# Fitting a nanobody to a bacterial four helix bundle protein

A tryptophan, with its broad ring and hydrogen-bonding nitrogen, marks a site near the end of this bacterial four helix bundle protein.

Target sequence: MNLMANYKNLIAWQKAHKLALLIYKLTESFPRHEQFALTTQLRRAVLSIPTNIVEGYNRKSKKEFVHFIDIALGSVAEVEYLLEFSVDLGYINEADIKESKMLIVEVGKLLWSIQKSQLQP

Starting nanobody: QVQLVESGGGLVQAGDSLRLSCAASGRTFNALEMGWFRQAPGKERERVASILVIADLTDYADSVKGRFTISRDNAKRTLYLQMNTLKPEDTAVYYCAARFVGEAAYWGQGTQVTVSS

Modelled complex:
């Protein structure tokens, strides 16, 4: 039986993966003229979150691990902004993004708790 | 470059409130995380409160929970620490800190808070 070391056991990854799936589905309703603009940007940003969790998990050094989690946190911020921008453009409404917004906050909190030693005396 | 300047310290009585400010210049206010630390005489510097700039998530040391509040004002490029119900044990130099992706933290010079009984 495989012992631990599987990133799929990380709650932060599981929530980030779920968020990515929700964003891919949500952006199916975006106008076709956004296919290579906002749709692509939002999908790339959200996929970056679980991808960087996986990348960081496979690193041997704490410094490299923290680096990848930092990138993931930056992508959480980008997704949050692009979702709000999509609502402002009228492509989706507040009700459509409710679950995604909850996951954004939850993922941000989990990632921050994983790396929290970084702002230390 | 990044500069952090604390202000608002002073001498107060136990039970009083005090609001610390940290003015940020350069790119400091778009940091990944910011926080307040304190160092009492003869003690090591300790975390008081932190904020993850993304989504304004906060965390507090147990000794200050319910009494202190960290917050940000983007328009003024300022980080705040509202300190209520101050105790003599809160006497320390208070430091503002900010951290960017892949970098060591930047620190202010500190502001003295003295709480007399």
């Amino acid at each position: 039986m495989n012992l631990m070391a599987n990133y799929k056991n990380l709650i932060a990854w599981q929530k980030a993966h779920k968020l990515a799936l929700l964003i891919y589905k949500l952006t199916e309703s975006f106008p076709r003229h956004e296919q290579f603009a906002l749709t692509t940007q939002l999908r790339r940003a959200v996929l970056s979150i679980p991808t960087n969790i996986v990348e960081g998990y496979n690193r041997k050094s704490k410094k490299e691990f923290v680096h990848f989690i930092d990138i993931a946190l930056g992508s959480v911020a980008e997704v949050e902004y692009l979702l709000e921008f999509s609502v402002d453009l009228g492509y989706i409404n507040e009700a459509d993004i409710k679950e995604s917004k909850m996951l954004i906050v939850e993922v941000g909190k989990l990632l921050w708790s994983i790396q929290k030693s970084q702002l230390q005396p | 470059q990044v500069q952090l300047v604390e202000s608002g310290g002073g001498l107060v009585q136990a039970g009083d409130s005090l609001r610390l400010s940290c003015a940020a210049s350069g790119r400091t206010f778009n940091a990944l995380e910011m926080g307040w630390f304190r160092q009492a005489p003869g003690k090591e510097r300790e975390r008081v409160a932190s904020i993850l700039v993304i989504a304004d998530l906060t965390d507090y040391a147990d000794s200050v929970k319910g009494r202190f509040t960290i917050s940000r004002d983007n328009a003024k490029r300022t980080l705040y620490l509202q300190m209520n119900t101050l105790k003599p044990e809160d006497t320390a130099v208070y430091y503002c800190a900010a951290r960017f992706v892949g970098e060591a933290a930047y620190w202010g010079q500190g502001t003295q808070v003295t709480v007399s009984s």

All structures and binding effects here are predictions, not measurements, and may be mistaken. Numbering is sequential along each chain, rather than by an antibody scheme, and residues belong to the nanobody unless marked as the target's.

Initially, Glu33 of the CDR1 loop hydrogen-bonds to target Trp112, while CDR2 gathers around the ring. CDR3 meets target Asp70, and the framework lies against the target's tail, Leu119 to Pro121. Each candidate is made from and compared with the reference, the best design so far.

## Valine 53 to serine

Val53 in CDR2 has no lasting target contact. What happens when it becomes a small, polar serine?

Predicted affinity is much higher, and this candidate becomes the reference. Ser53 only grazes target Ala77 and Glu80, but Ala55 gains a backbone hydrogen bond to that glutamate. Leu32 loses contact with target Asp70, and Leu52 with target Leu73. Serine probably helps indirectly, letting the loop settle differently.

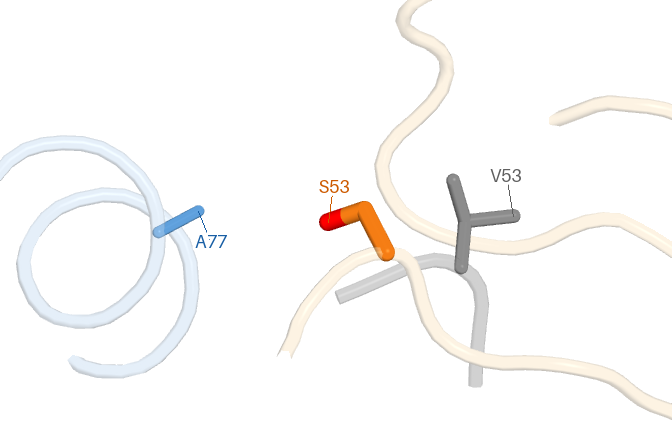
Valine 53 to serine beside target Ala77, with the old side chain gray, the new one orange and the target blue. The close-ups each come from a single predicted structure, whose polar contacts are dashed; the text counts only contacts that most of the models share.

## Glycine 102 to leucine, alanine 104 to glycine

In CDR3, Gly102 makes a backbone hydrogen bond to target Asp70, while Ala104 has no regular target partner. How do leucine and glycine fare in their places?

The candidate ranks far worse and is dropped. It has no reliable placement on the target. Relocating a flexible glycine might alter the loop's shape.

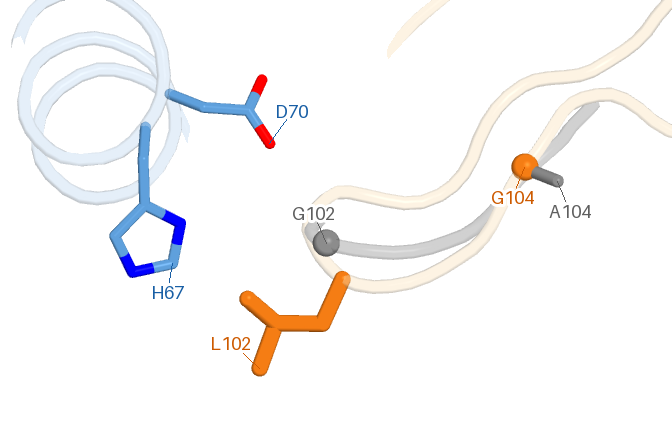
Glycine 102 to leucine and alanine 104 to glycine, overlaid on the reference pose near target His67 and Asp70.

## Alanine 55 to lysine, glycine 102 to arginine

Ala55 and Gly102 make backbone hydrogen bonds to target Glu80 and Asp70, respectively. What comes of adding positive charges beside these acids?

Computed binding goes down sharply, so the reference stays. The complex is too uncertain to show any salt bridges. Opposite charges may not compensate for the added bulk.

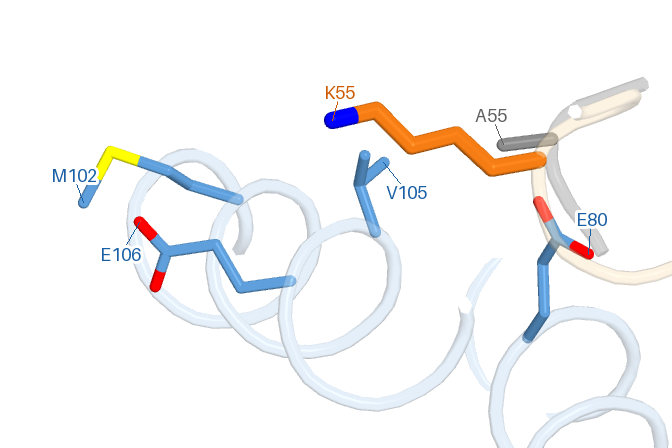
Alanine 55 to lysine, overlaid on the reference pose near target Glu80, Met102, Val105 and Glu106.

## Arginine 99 to alanine, valine 101 to tyrosine

Arg99 forms a salt bridge with target Asp70 and touches target Gln118, while Val101 rests on the same aspartate. What if the first shrinks and the second becomes aromatic?

The pair is predicted to diminish binding greatly and is discarded. No dependable complex emerges. Losing the salt bridge is a plausible cause, though tyrosine may contribute.

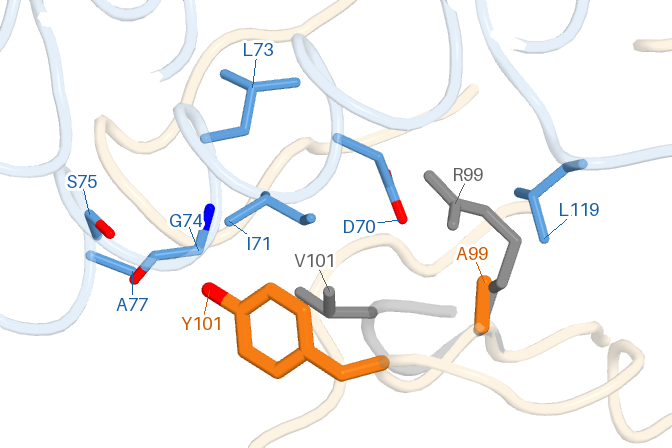
Arginine 99 to alanine and valine 101 to tyrosine, overlaid on the reference pose near target Asp70, Ile71 and Leu119.

## Leucine 52 to lysine, isoleucine 54 to phenylalanine

Leu52 lies against target Trp112, and Ile54 against target Leu73, Val76, Ala77 and Gly108. How does this surface receive a charge and a ring?

Predicted affinity is far lower, and neither is kept. With the placement unresolved, burying a charge and crowding a nonpolar patch are both possible explanations.

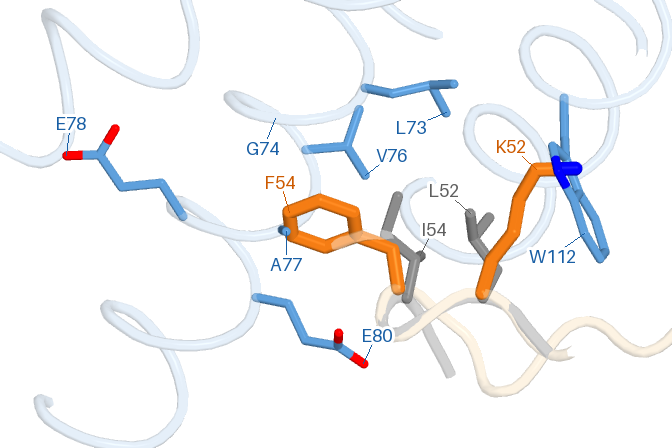
Leucine 52 to lysine and isoleucine 54 to phenylalanine, overlaid on the reference pose near target Leu73, Val76, Ala77 and Trp112.

## Glycine 102 to leucine

Gly102 bonds to target Asp70 through the backbone. What does leucine do by itself?

It ranks far worse, with no convincing docking, and the reference holds. Replacing Ala104 is thus unnecessary for the earlier loss. In this sequence background, the loop seems to accommodate leucine poorly.

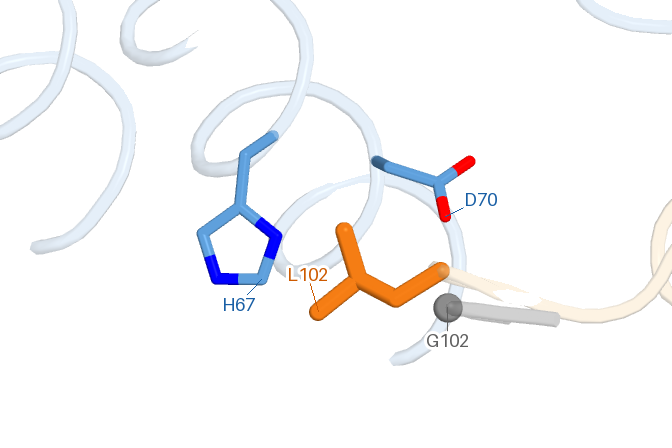
Glycine 102 to leucine, overlaid on the reference pose near target His67 and Asp70.

## Glutamate 33 to aspartate, arginine 99 to lysine

Glu33 hydrogen-bonds to the target's Trp112, Ser117 and Gln118 backbone, and touches its Leu119. Arg99 pairs with target Asp70 and contacts target Gln118. What follows when both change but keep their charges?

Computed binding drops steeply, and the pair is set aside. The new contacts are uncertain. Geometry probably matters beyond charge, since aspartate is shorter and lysine lacks arginine's flat, forked tip.

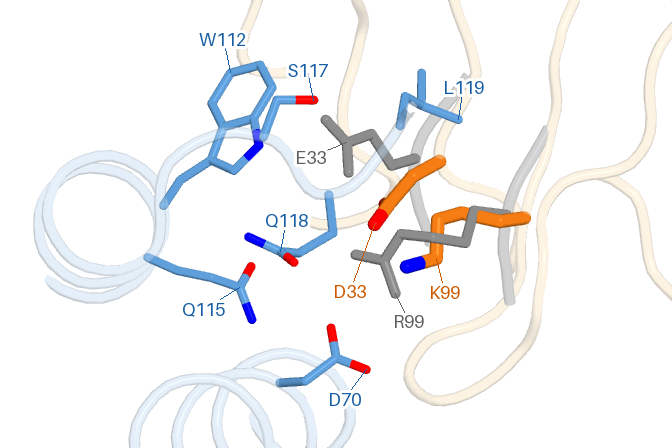
Glutamate 33 to aspartate and arginine 99 to lysine, overlaid on the reference pose near target Asp70, Trp112 and Ser117.

## Isoleucine 51 to tryptophan, threonine 58 to isoleucine

Both CDR2 residues merely brush target Trp112. What is the effect of enlarging them?

The candidate ranks much worse and is not retained. Both new residues still only skim that ring, so the contacts do not explain the loss.

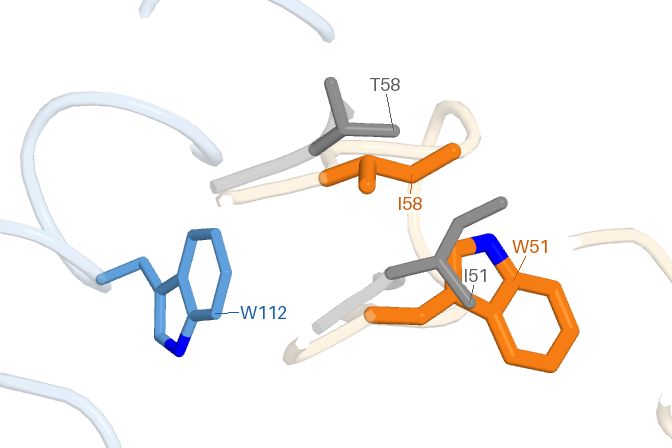
Isoleucine 51 to tryptophan and threonine 58 to isoleucine, with target Trp112.

## Leucine 57 to serine

Leu57 covers target Gly108, Lys109 and Trp112. How does serine do here?

Predicted affinity is much lower, so leucine stays. No trustworthy arrangement appears. Serine is probably too short and polar to cover the target's ring and the carbon chain of the nearby lysine.

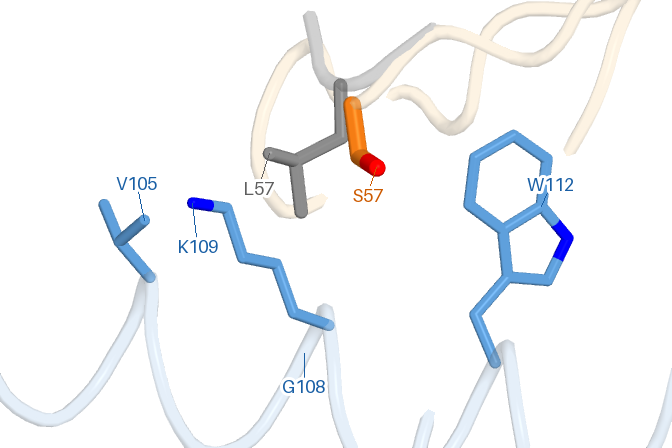
Leucine 57 to serine, overlaid on the reference pose near target Gly108, Lys109 and Trp112.

## Serine 53 to glycine, leucine 57 to phenylalanine

Ser53 grazes target Ala77 and Glu80, while Leu57 meets target Gly108, Lys109 and Trp112. What if one side chain disappears and the other grows?

The modelled interface deteriorates badly, leaving its geometry in doubt, and the reference stands. A looser loop or an ill-fitting ring could be responsible.

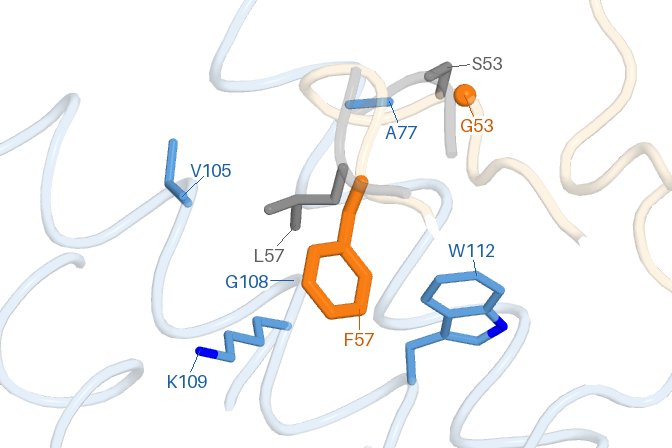
Serine 53 to glycine and leucine 57 to phenylalanine, with target Ala77, Lys109 and Trp112.

## Alanine 97 to methionine, valine 101 to tyrosine

Ala97 contacts target Leu119, and Val101 target Asp70. What do larger side chains bring to CDR3?

Computed binding goes far down, and both are dropped. Tyr101 reaches target Asp70, Ile71 and Gly74, but Met97 has no stable target contact. Glu33 and Phe37 lose their packing against target Leu119, as does Arg45 against target Pro121. A loosened grip on the tail seems to outweigh the added helix contacts.

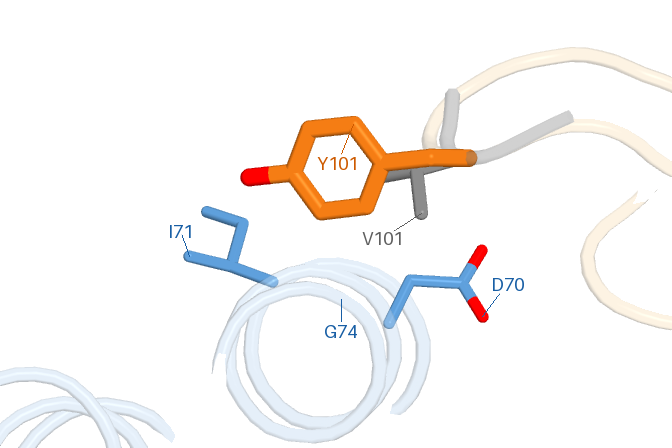
Valine 101 to tyrosine, with target Asp70, Ile71 and Gly74.

## Serine 50 to threonine, leucine 57 to phenylalanine

Ser50 and Leu57 both rest on target Trp112, the leucine also on target Gly108 and Lys109. How does extra bulk affect this cluster?

The candidate ranks far worse and is discarded. Thr50 only skims target Trp112, Ser117 and Leu119. Phe57 meets target Val105, Lys109 and Trp112, while Trp107 loses target Gln120. Together, the replacements may disturb a close fit around the target's tryptophan.

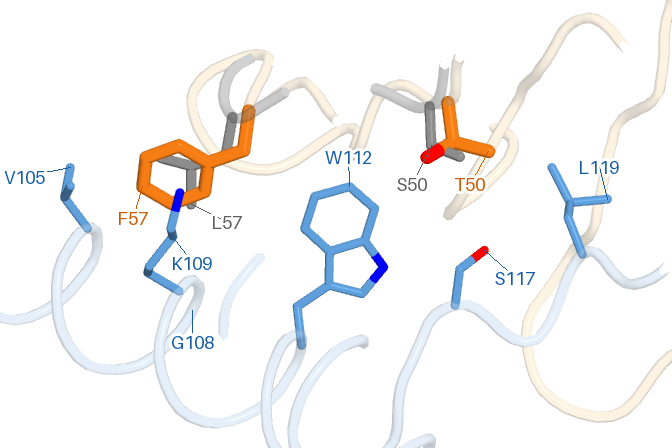
Serine 50 to threonine and leucine 57 to phenylalanine, with target Val105, Lys109, Trp112 and Leu119.

## Alanine 55 to isoleucine, valine 101 to leucine

Ala55 makes a backbone hydrogen bond to target Glu80, and Val101 touches target Asp70. What happens with larger nonpolar residues?

They are predicted to diminish binding severely, and neither is kept. Crowding is possible, but no firm placement supports that explanation.

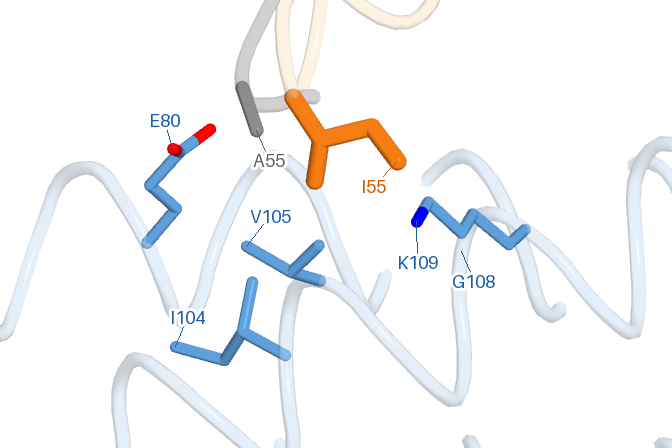
Alanine 55 to isoleucine, overlaid on the reference pose near target Glu80, Ile104 and Val105.

## Alanine 97 to glycine

Ala97 sits against target Leu119. Does its methyl group matter?

Predicted affinity is essentially unchanged, and the reference keeps alanine. Gly97 makes only glancing contact with that leucine, but Trp107 now presses against it, perhaps compensating.

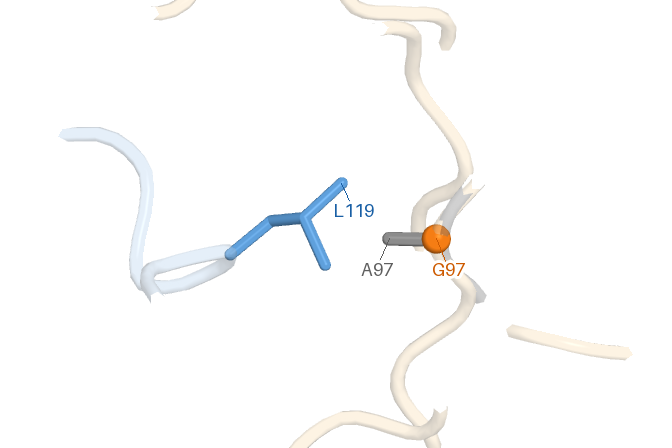
Alanine 97 to glycine, with target Leu119.

## Isoleucine 51 to serine

Ile51 scarcely reaches target Trp112. What does a smaller, polar residue change?

Computed binding stays about level, and the replacement is not adopted. Ser51 touches the ring just as lightly, suggesting that isoleucine contributes little directly.

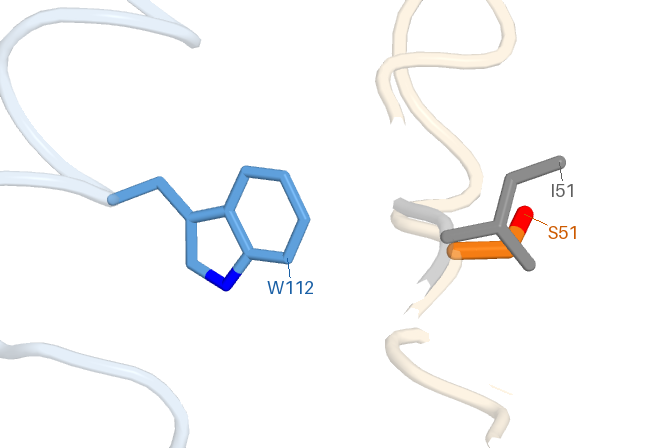
Isoleucine 51 to serine, with target Trp112.

## Isoleucine 54 to methionine, leucine 57 to phenylalanine

Ile54 contacts target Leu73, Val76, Ala77 and Gly108, while Leu57 spans target Gly108, Lys109 and Trp112. How do other hydrophobic shapes compare?

They rank much worse, giving no settled complex, so the reference remains. Every candidate with Phe57 has fared poorly, which casts suspicion on it, although it has never been changed alone.

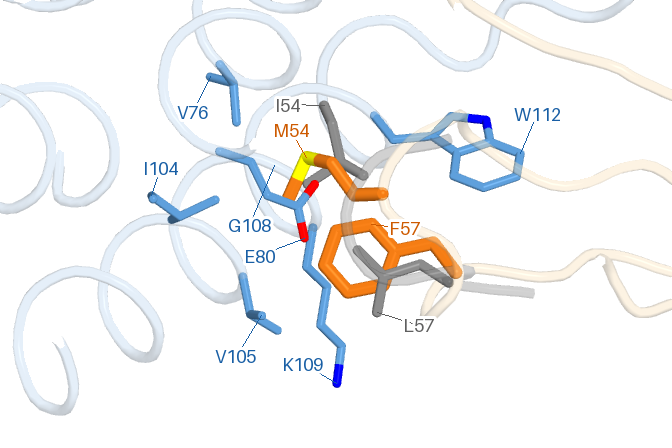
Isoleucine 54 to methionine and leucine 57 to phenylalanine, overlaid on the reference pose near target Val76, Gly108 and Trp112.

## Alanine 31 to isoleucine, glycine 102 to leucine

Ala31 in CDR1 lacks a steady target contact, and Gly102 has its backbone bond to target Asp70. What results from enlarging both?

The pair is predicted to boost binding and becomes the reference. Leu102 keeps the backbone bond and adds packing against target His67, Asp70 and Ile71. Since Leu102 alone ranks far worse, Ile31 makes the difference, despite having no consistent target contact. It might influence how the loops sit, but the contacts do not show how.

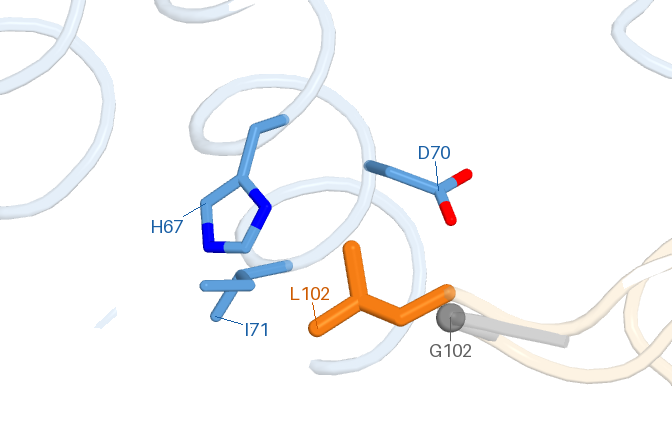
Glycine 102 to leucine, with target His67, Asp70 and Ile71.

## Isoleucine 51 to methionine, alanine 98 to valine

Ile51 brushes target Trp112, and Ala98 target Leu119. What comes of replacing these marginal contacts?

The modelled interface improves, and both replacements are kept. Their own contacts remain faint, but Glu33 gains a hydrogen bond to the backbone of target Leu119, and Ala97 and Arg99 gain packing against that residue. The pair probably helps its neighbours seat the tail, though neither can be credited separately.

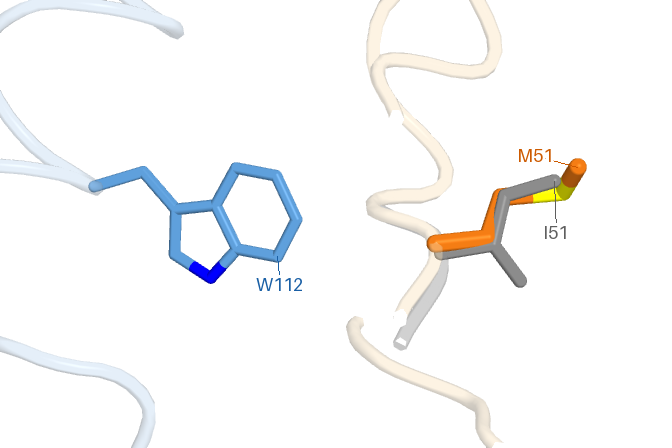
Isoleucine 51 to methionine, with target Trp112.

## The resulting design and what the target wants

The best design overall ranks far better than the start. It carries alanine 31 to isoleucine, isoleucine 51 to methionine, valine 53 to serine, alanine 98 to valine and glycine 102 to leucine.

Final sequence: QVQLVESGGGLVQAGDSLRLSCAASGRTFNILEMGWFRQAPGKERERVASMLSIADLTDYADSVKGRFTISRDNAKRTLYLQMNTLKPEDTAVYYCAVRFVLEAAYWGQGTQVTVSS

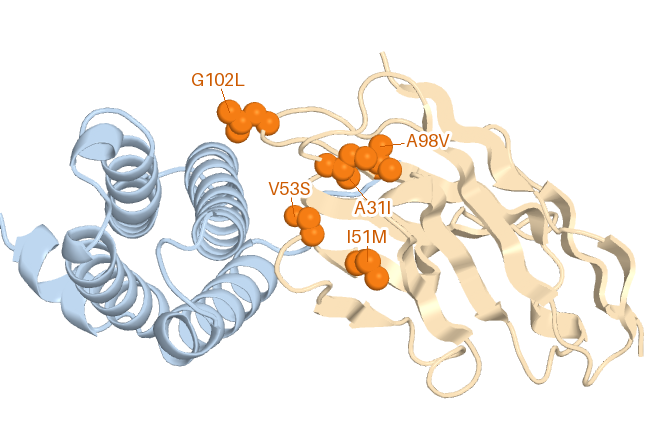
The final complex, with the target pale blue, the nanobody pale orange and the changed side chains as orange spheres.

The predictions favor a close fit around target Trp112, with small Ser50, aliphatic Leu52 and Leu57, and Glu33 long enough to hydrogen-bond to both ring and tail. Branched Ile54 covers the adjoining nonpolar patch, and serine at 53 appears to let Ala55 bond to target Glu80.

At target Asp70, they favor arginine at 99, compact valine at 101 and a backbone hydrogen bond from 102, where leucine helps only alongside Ile31 among the combinations tried. Phe37, Arg45, Trp107 and a small residue at 97 cradle the target's tail, apparently aided by Met51 and Val98 as a pair.

The predictions argue against serine at 57, against shortening Glu33 and Arg99 together, and against the tested pairs that add positive charge or aromatic bulk. Because most of these losses involve two replacements, they warn about combinations more firmly than about single residues.